A lysine on one strand of the target, a YhcH/YjgK/YiaL family protein from Aeromonadaceae, lay in a polar pocket shared with histidines, a glutamine and acidic side chains. The starting design, a 64-residue minibinder, placed its second helix across this site. All structures and binding effects described here were computed, not measured.

Target: MIFGNTESLSQALLPAALQHLLSRPELSLEALRAQADGLYELEGKQLFYMLSTNDTKPAAEMRSEFHQQYLDIQLVLDGVEGMAVGPRLVNPEQYAATKPDLYFTNDLTAENQMNLKAGDFVVFYPGEVHRPLCCVGAPAPVRKAVFKVDKTWLAQSTWL

Starting design: MSEKAKKVKRIIESMNLEEAELLYMALIALSDMGIGYDSDEEEIEIYLKAIDIAEEVIERKAAQ

Co-folded model of the target and the binder:
């Protein structure tokens, strides 16, 4: 799990491929804010992102989740997102295999709270627990970009 | 499986490789956008089943 801000990208100590990705001018905070909500392909299903506007809700109404195939880069474009987060699960295979890359968990014992504002991002590696779209104060809309990065793409990436 | 889920299955199974890949990517990205958090059990079933079926279509079509 890596927390950072797009104005201090080098300070996040990202893997080289992810720092290169987020350094692209067309993926700057300003450039992403100018794009319409929707799905955007960068490397087919190995690397893509979605822009969406979503309502935040009280944390008790949200579910904690993790993925096993994709890394997330969750970047707030507008508004504020509260998020409960946890480290990689010790034994993620104890969860029922649903076949989609979405797993829910009720094990909240390791969760910590963070609040994301515009330009803030979090990288969630496979097995890292997160409970997104929590309100900070009253429920409000938040606009965010979610990048889906295939773990095999990341392992194979070069700076060519 | 619900009647809505059966209809969704038939629609997805008729897709070509490109259509199934686009749907899969959209559904995977939506997983972090509030889908399934306060949805009823049928909505969650349809959503998760659609991802699973789209992945199966991709695997079959890619092997041809």
């Amino acid at each position: 799990m890596i927390f950072g801000n797009t104005e201090s990208l080098s300070q996040a100590l990202l893997p080289a491929a992810l720092q290169h990705l987020l350094s692209r001018p067309e993926l700057s905070l300003e450039a992403l804010r100018a794009q319409a909500d929707g799905l955007y392909e960068l490397e087919g299903k190995q690397l893509f992102y979605m822009l969406s506007t979503n309502d935040t809700k009280p944390a008790a109404e949200m579910r904690s989740e993790f993925h096993q195939q994709y890394l997330d880069i969750q970047l707030v474009l507008d508004g504020v997102e509260g998020m409960a987060v946890g480290p990689r699960l010790v034994n993620p295979e104890q969860y029922a295999a649903t076949k989609p890359d979405l797993y829910f968990t009720n094990d909240l014992t390791a969760e910590n709270q963070m609040n994301l504002k515009a330009g803030d991002f979090v990288v969630f590696y496979p097995g890292e627990v997160h409970r997104p779209l929590c309100c900070v104060g009253a429920p409000a809309p938040v606009r965010k970009a979610v990048f889906k990065v295939d773990k095999t793409w990341l392992a194979q990436s070069t700076w060519l | 499986m619900s009647e809505k889920a059966k209809k969704v299955k038939r629609i997805i199974e008729s897709m070509n490789l490109e259509e199934a890949e686009l749907l899969y990517m959209a559904l995977i990205a939506l997983s972090d956008m509030g889908i399934g958090y306060d949805s009823d059990e049928e909505e969650i079933e349809i959503y998760l089943k659609a991802i699973d079926i789209a992945e199966e279509v991709i695997e079959r079509k890619a092997a041809q």

The binder's Asp32 formed a salt bridge with that lysine, the target's Lys148. Each mutant was made from the current lead and compared with it.

## Glutamate at position 32

Asp32→Glu was probably a neutral change for binding, and the starting design remained the lead. Glutamate kept the salt bridge to the target's Lys148 and the hydrogen bonds to His67, Gln74 and His130, while staying near the like charges of Glu65 and Asp72. The pocket apparently accepted either length of acid.

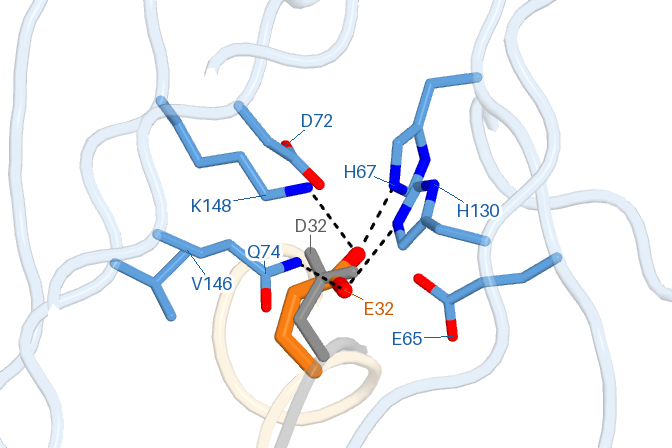
Binder Asp32→Glu among target His67, Gln74, His130 and Lys148, with the old side chain gray, the new one orange and target residues blue. Only one of the repeated predictions is pictured each time, with dashes for its possible hydrogen bonds; the text counts only contacts that most of the models share.

## Asparagine at position 37

After Tyr37→Asn, the predicted affinity was higher, and the mutant became the current lead. In this binder loop, tyrosine had rested against the target's Met62, Arg63, Phe104 and Pro132 and hydrogen-bonded to Glu65. Asparagine kept the Met62 contact and bonded to the backbone of Arg63. A compact amide pairing with the main chain may have suited this spot better than a broad ring.

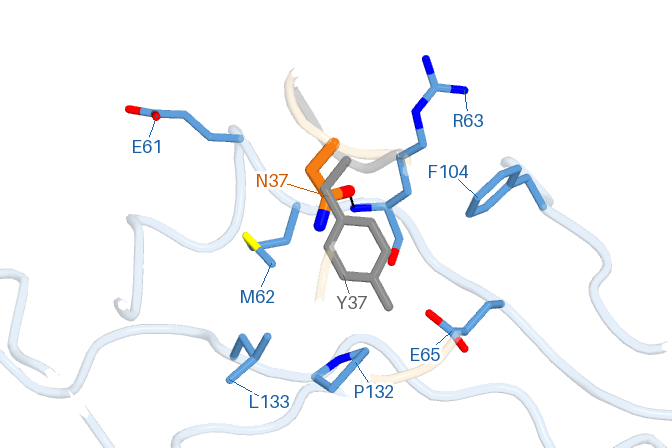
Binder Tyr37→Asn near target Met62, Arg63, Glu65 and Phe104.

## Glutamate at position 48

For Leu48→Glu, the predicted outcome was a loss of affinity, and the mutation was dropped. From the binder's third helix, leucine had covered the target's Pro100 and Leu102; glutamate reached only the proline. The binder's Asp32 also lost a backbone hydrogen bond with the target's Lys144. A carboxylate was presumably a poor partner for this nonpolar patch.

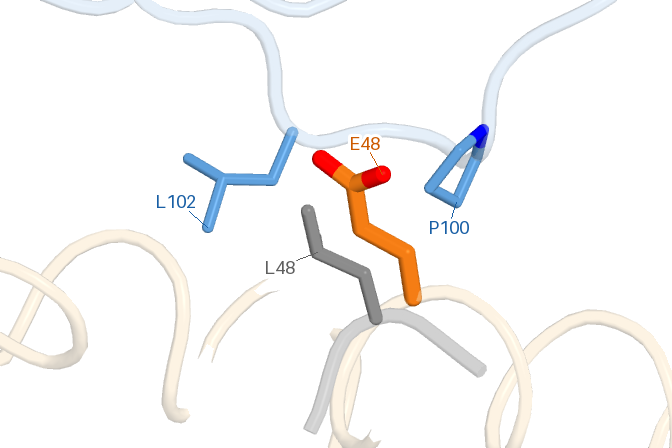
Binder Leu48→Glu beside target Pro100 and Leu102.

## Tyrosine at position 32

Asp32→Tyr probably made a much worse binder and was discarded. The complex could not be modelled reliably, so the new contacts were unknown. Unlike aspartate or glutamate, a bulky neutral ring could not pair with the charge of the target's Lys148, and it may have overfilled the pocket.

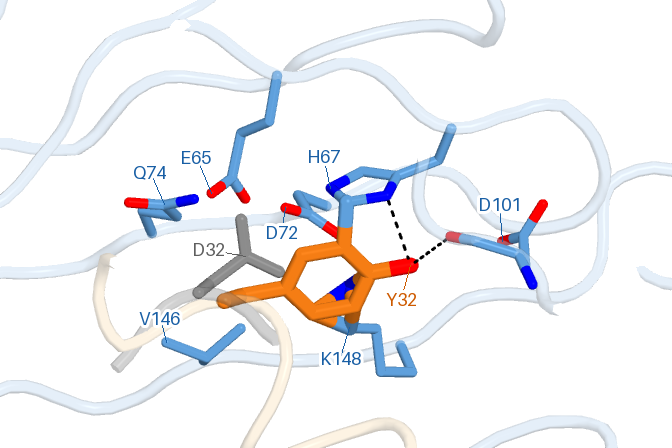
Binder Asp32→Tyr with target His67, Asp72, Gln74 and Lys148.

## Phenylalanine at position 33

With Met33→Phe, the computed affinity rose, giving a new lead. Both side chains lay on the target's strands, against Met50, Ser52, Asn54, Lys144 and Val146, and the mutant added a backbone hydrogen bond with Asn54. The flat, rigid ring plausibly settled on this surface more firmly than flexible methionine.

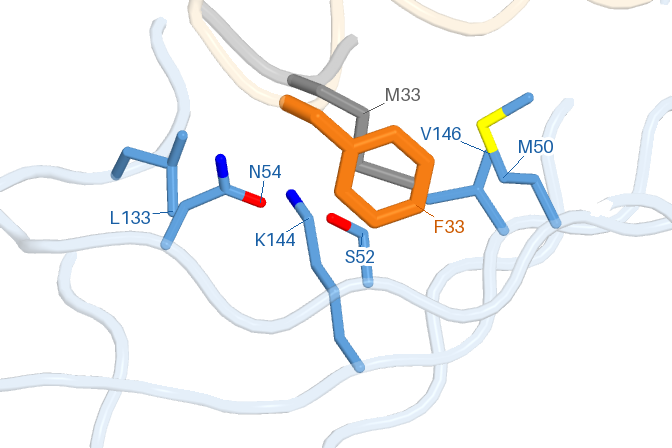
Binder Met33→Phe against target Met50, Ser52, Asn54, Lys144 and Val146.

## Positions 22, 52 and 58

Leu22→Thr + Asp52→Glu + Ile58→Thr brought a predicted gain of affinity, and all were carried forward. Binder residue 22 only grazed the target's Leu39 and Glu41, before and after. Residue 52 exchanged contact with Lys99 for a faint touch on Pro100, while Thr58 settled against Lys45, which isoleucine had scarcely reached. The binder's Glu21 also came near the like-charged target Glu41. These small changes did not clearly explain the gain, and no single mutation could be credited.

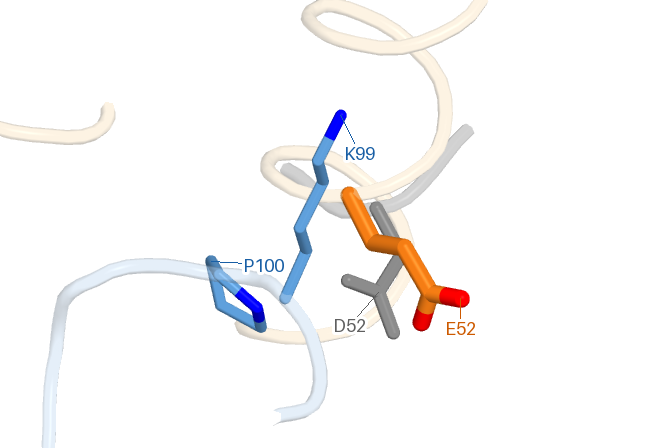
Binder Asp52→Glu near target Lys99 and Pro100.

## Proline at position 33

Phe33→Pro was expected to weaken binding greatly and was not kept. Residue 33 left the target's strands for Leu102 and Phe104, giving up the Asn54 hydrogen bond. The whole binder moved, parting its Tyr24 from the target's Tyr70 and its Leu30 from Met50. Proline lacks a backbone amide hydrogen, so it may have distorted the helix as well as removing the aromatic surface.

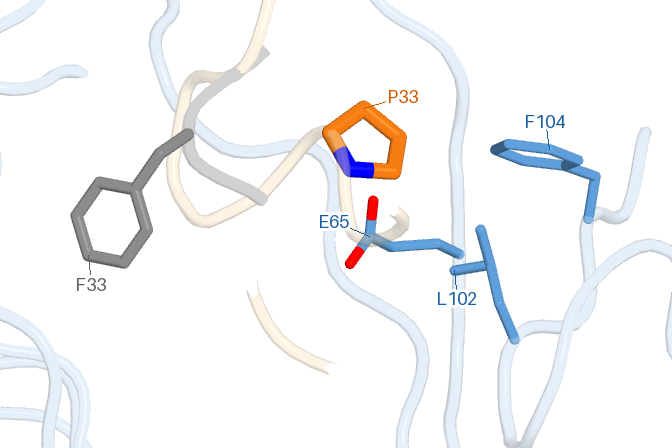
Binder Phe33→Pro with target Glu65, Leu102 and Phe104, the old binder superimposed on the mutant's pose.

## Methionine at position 33

After Phe33→Met, the modelled affinity was lower, so phenylalanine stayed. Methionine touched the same target residues but lacked the backbone hydrogen bond with Asn54. This reversal confirmed the computed preference for the ring in a slightly different background.

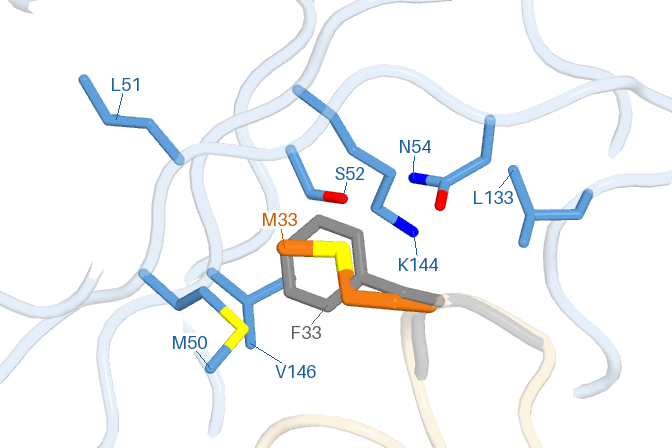
Binder Phe33→Met against target Met50, Ser52, Asn54 and Val146.

## Tryptophan at position 24

The prediction for Tyr24→Trp was a loss of affinity, and the lead was unchanged. Both rings met the target's Lys45 and Tyr70. Elsewhere, the binder's Ile28 and Asn37 gained hydrogen bonds, but Ile28 lost the target's Asp101, Phe33 lost its packing against Asn54, and Gly36 lost a bond to Arg63. The larger ring may have disturbed the seating of the helix.

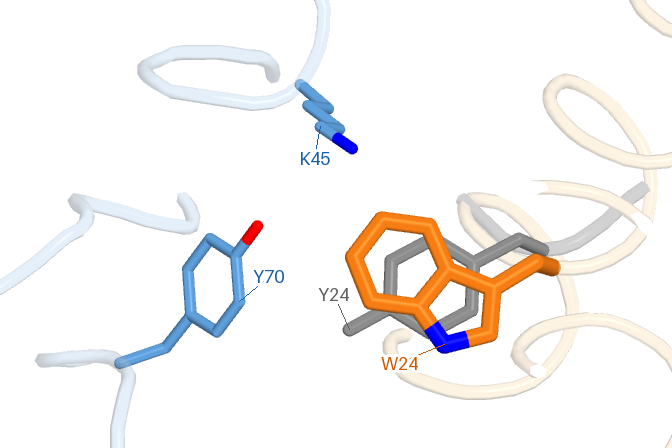
Binder Tyr24→Trp beside target Lys45 and Tyr70.

## Threonine at position 26

Ala26→Thr probably made a better binder, and it became the current lead. Alanine had hardly reached the target's Leu39 and Met50, whereas threonine made firm contact with Met50, perhaps filling a small gap. Nearby, the binder's Tyr24 switched from packing against the target's Tyr70 to hydrogen-bonding with it.

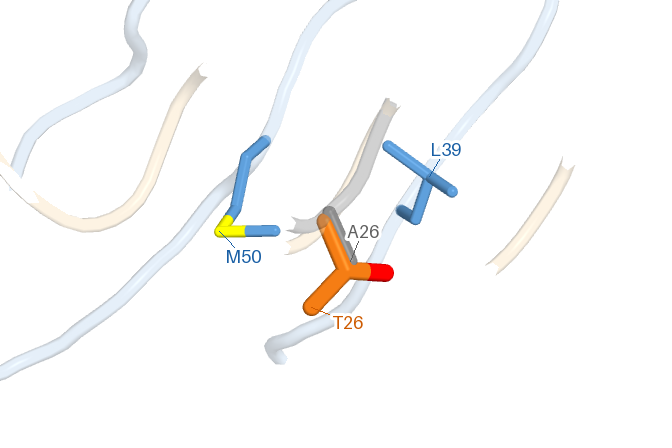
Binder Ala26→Thr near target Leu39 and Met50.

## Serine at position 37

With Asn37→Ser, the expected affinity fell, and asparagine was retained. Serine lost the target's Met62 and the bond to the Arg63 backbone, merely brushing Arg63 and Lys99. The binder slid, bringing its Tyr24, Leu27 and Ile28 onto the target's Pro100. Smaller was thus not always better here: serine was perhaps too short to reproduce the amide's hold.

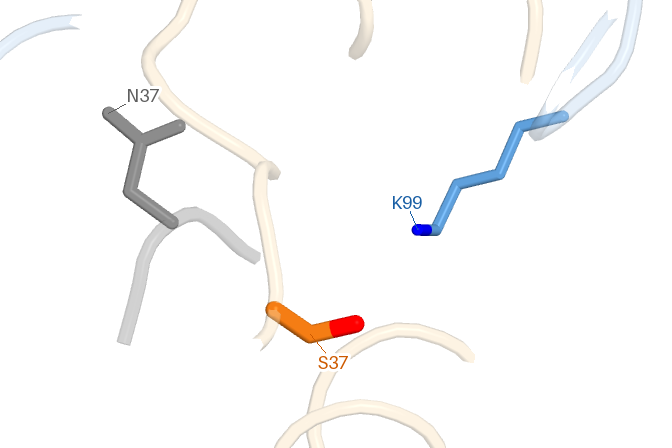
Binder Asn37→Ser with target Lys99, the old binder superimposed on the mutant's pose.

## Leucine at position 44

For Ile44→Leu, essentially no change in affinity was predicted, and the lead stood. Leucine kept contact with the target's Phe104 but not Arg63, and the binder's Glu59 lost its salt bridge to Lys45. Either aliphatic isomer seemed adequate beside the phenyl ring.

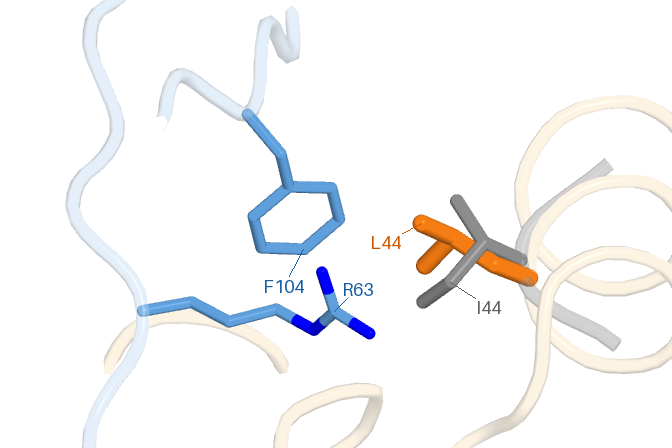
Binder Ile44→Leu beside target Arg63 and Phe104.

## Glutamine at position 52

Glu52→Gln was probably neutral for binding and was not adopted. In the current lead, glutamate lay against the target's Lys99, and glutamine did likewise, although the binder's Ile28 lost touch with Phe48. A negative charge at position 52 evidently mattered little.

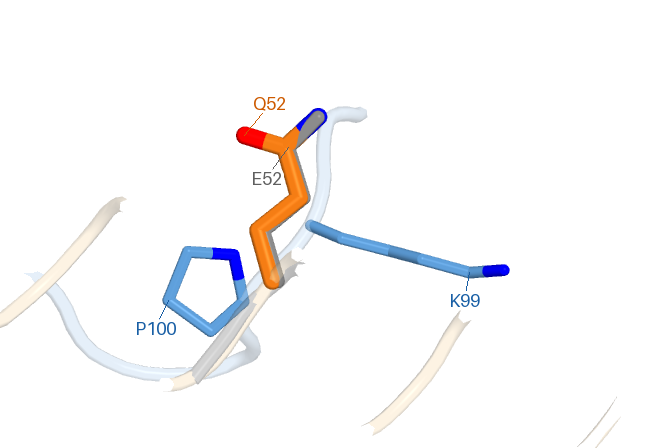
Binder Glu52→Gln near target Lys99 and Pro100.

## Positions 21, 33 and 56

After Glu21→Ala + Phe33→Leu + Glu56→Asp, the predicted affinity was far lower, and the set was discarded. Ala21 removed a like-charge approach to the target's Glu41, and Asp56 lost only a marginal contact with Lys99. Leu33 still touched Ser52 and Asn54 but gave up Met50, Lys144, Val146 and the backbone hydrogen bond, and the binder shifted toward Pro100. Loss of the ring was the likeliest cause, given the other results at position 33, but it was not isolated.

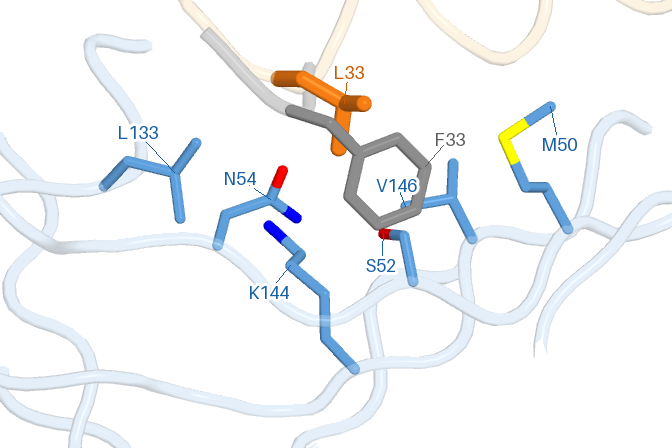
Binder Phe33→Leu with target Met50, Ser52, Asn54, Lys144 and Val146.

## Phenylalanine at position 24

Tyr24→Phe gave a computed loss of affinity and was set aside. Without its hydroxyl, the ring could not hydrogen-bond to the target's Tyr70, and it left Lys45 for Pro100. As the binder moved, its Thr26 lost the target's Met50 and its Ser31 lost a bond to Glu65. The hydroxyl appeared to help hold the helix in register.

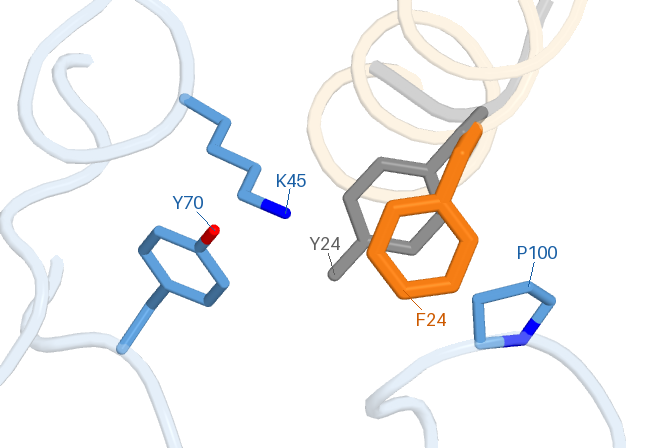
Binder Tyr24→Phe with target Lys45, Tyr70 and Pro100.

## Positions 24, 38 and 47

Tyr24→Met + Asp38→Gln + Tyr47→Leu probably made a worse binder, and none was kept. Met24 left the target's Lys45 and Tyr70 for Pro100, Gln38 gave up the salt bridge to Lys57, and Leu47 lost the tyrosine's contacts with Leu102 and Phe104. The binder again shifted. Any of these losses could have contributed.

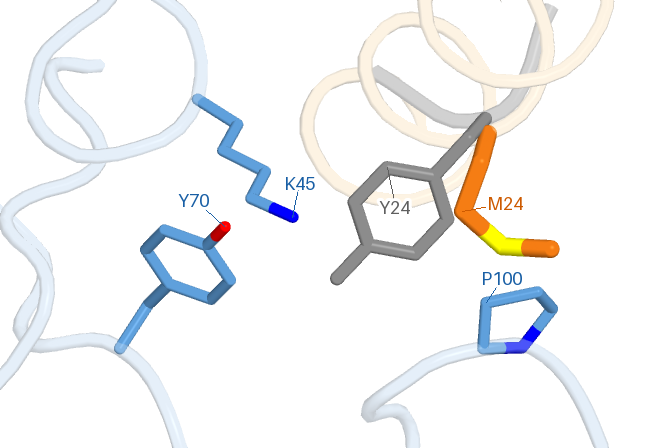
Binder Tyr24→Met with target Lys45, Tyr70 and Pro100.

## The final design

The best design carried Leu22→Thr + Ala26→Thr + Met33→Phe + Tyr37→Asn + Asp52→Glu + Ile58→Thr. Its interface was confidently modelled, and its predicted binding was far better than that of the start.

Final design: MSEKAKKVKRIIESMNLEEAETLYMTLIALSDFGIGNDSDEEEIEIYLKAIEIAEEVTERKAAQ

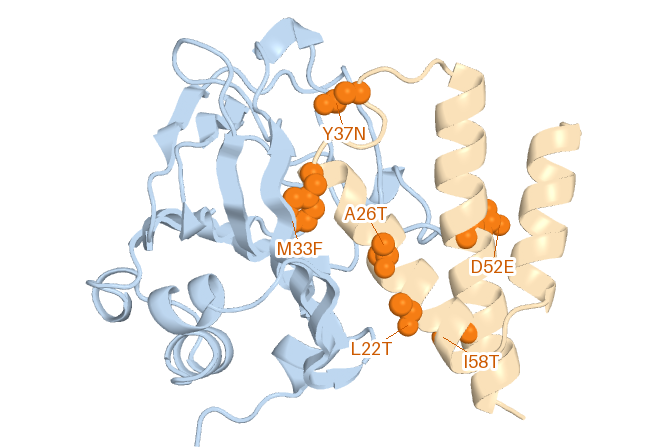
The final complex, with the target pale blue, the binder pale orange and side chains that differ from the start as orange spheres.

## What the target wanted

The predictions favored a second helix anchored by adjacent residues: an acid at binder position 32, facing the target's Lys148, and phenylalanine at 33, lying over Met50 and Val146. Threonine at 26 added contact with Met50. Tyrosine at 24, beside the target's Lys45 and Tyr70, outperformed both a larger ring and one without the hydroxyl.

Beyond that helix, they favored asparagine at binder position 37, bonded to the target's Arg63 backbone, and leucine at 48 over Pro100 and Leu102. Positions 44 and 52 tolerated conservative exchanges. The changes to avoid, by these predictions, were a bulky neutral ring at 32, proline at 33, an acid at 48, and serine or tyrosine in place of the amide at 37.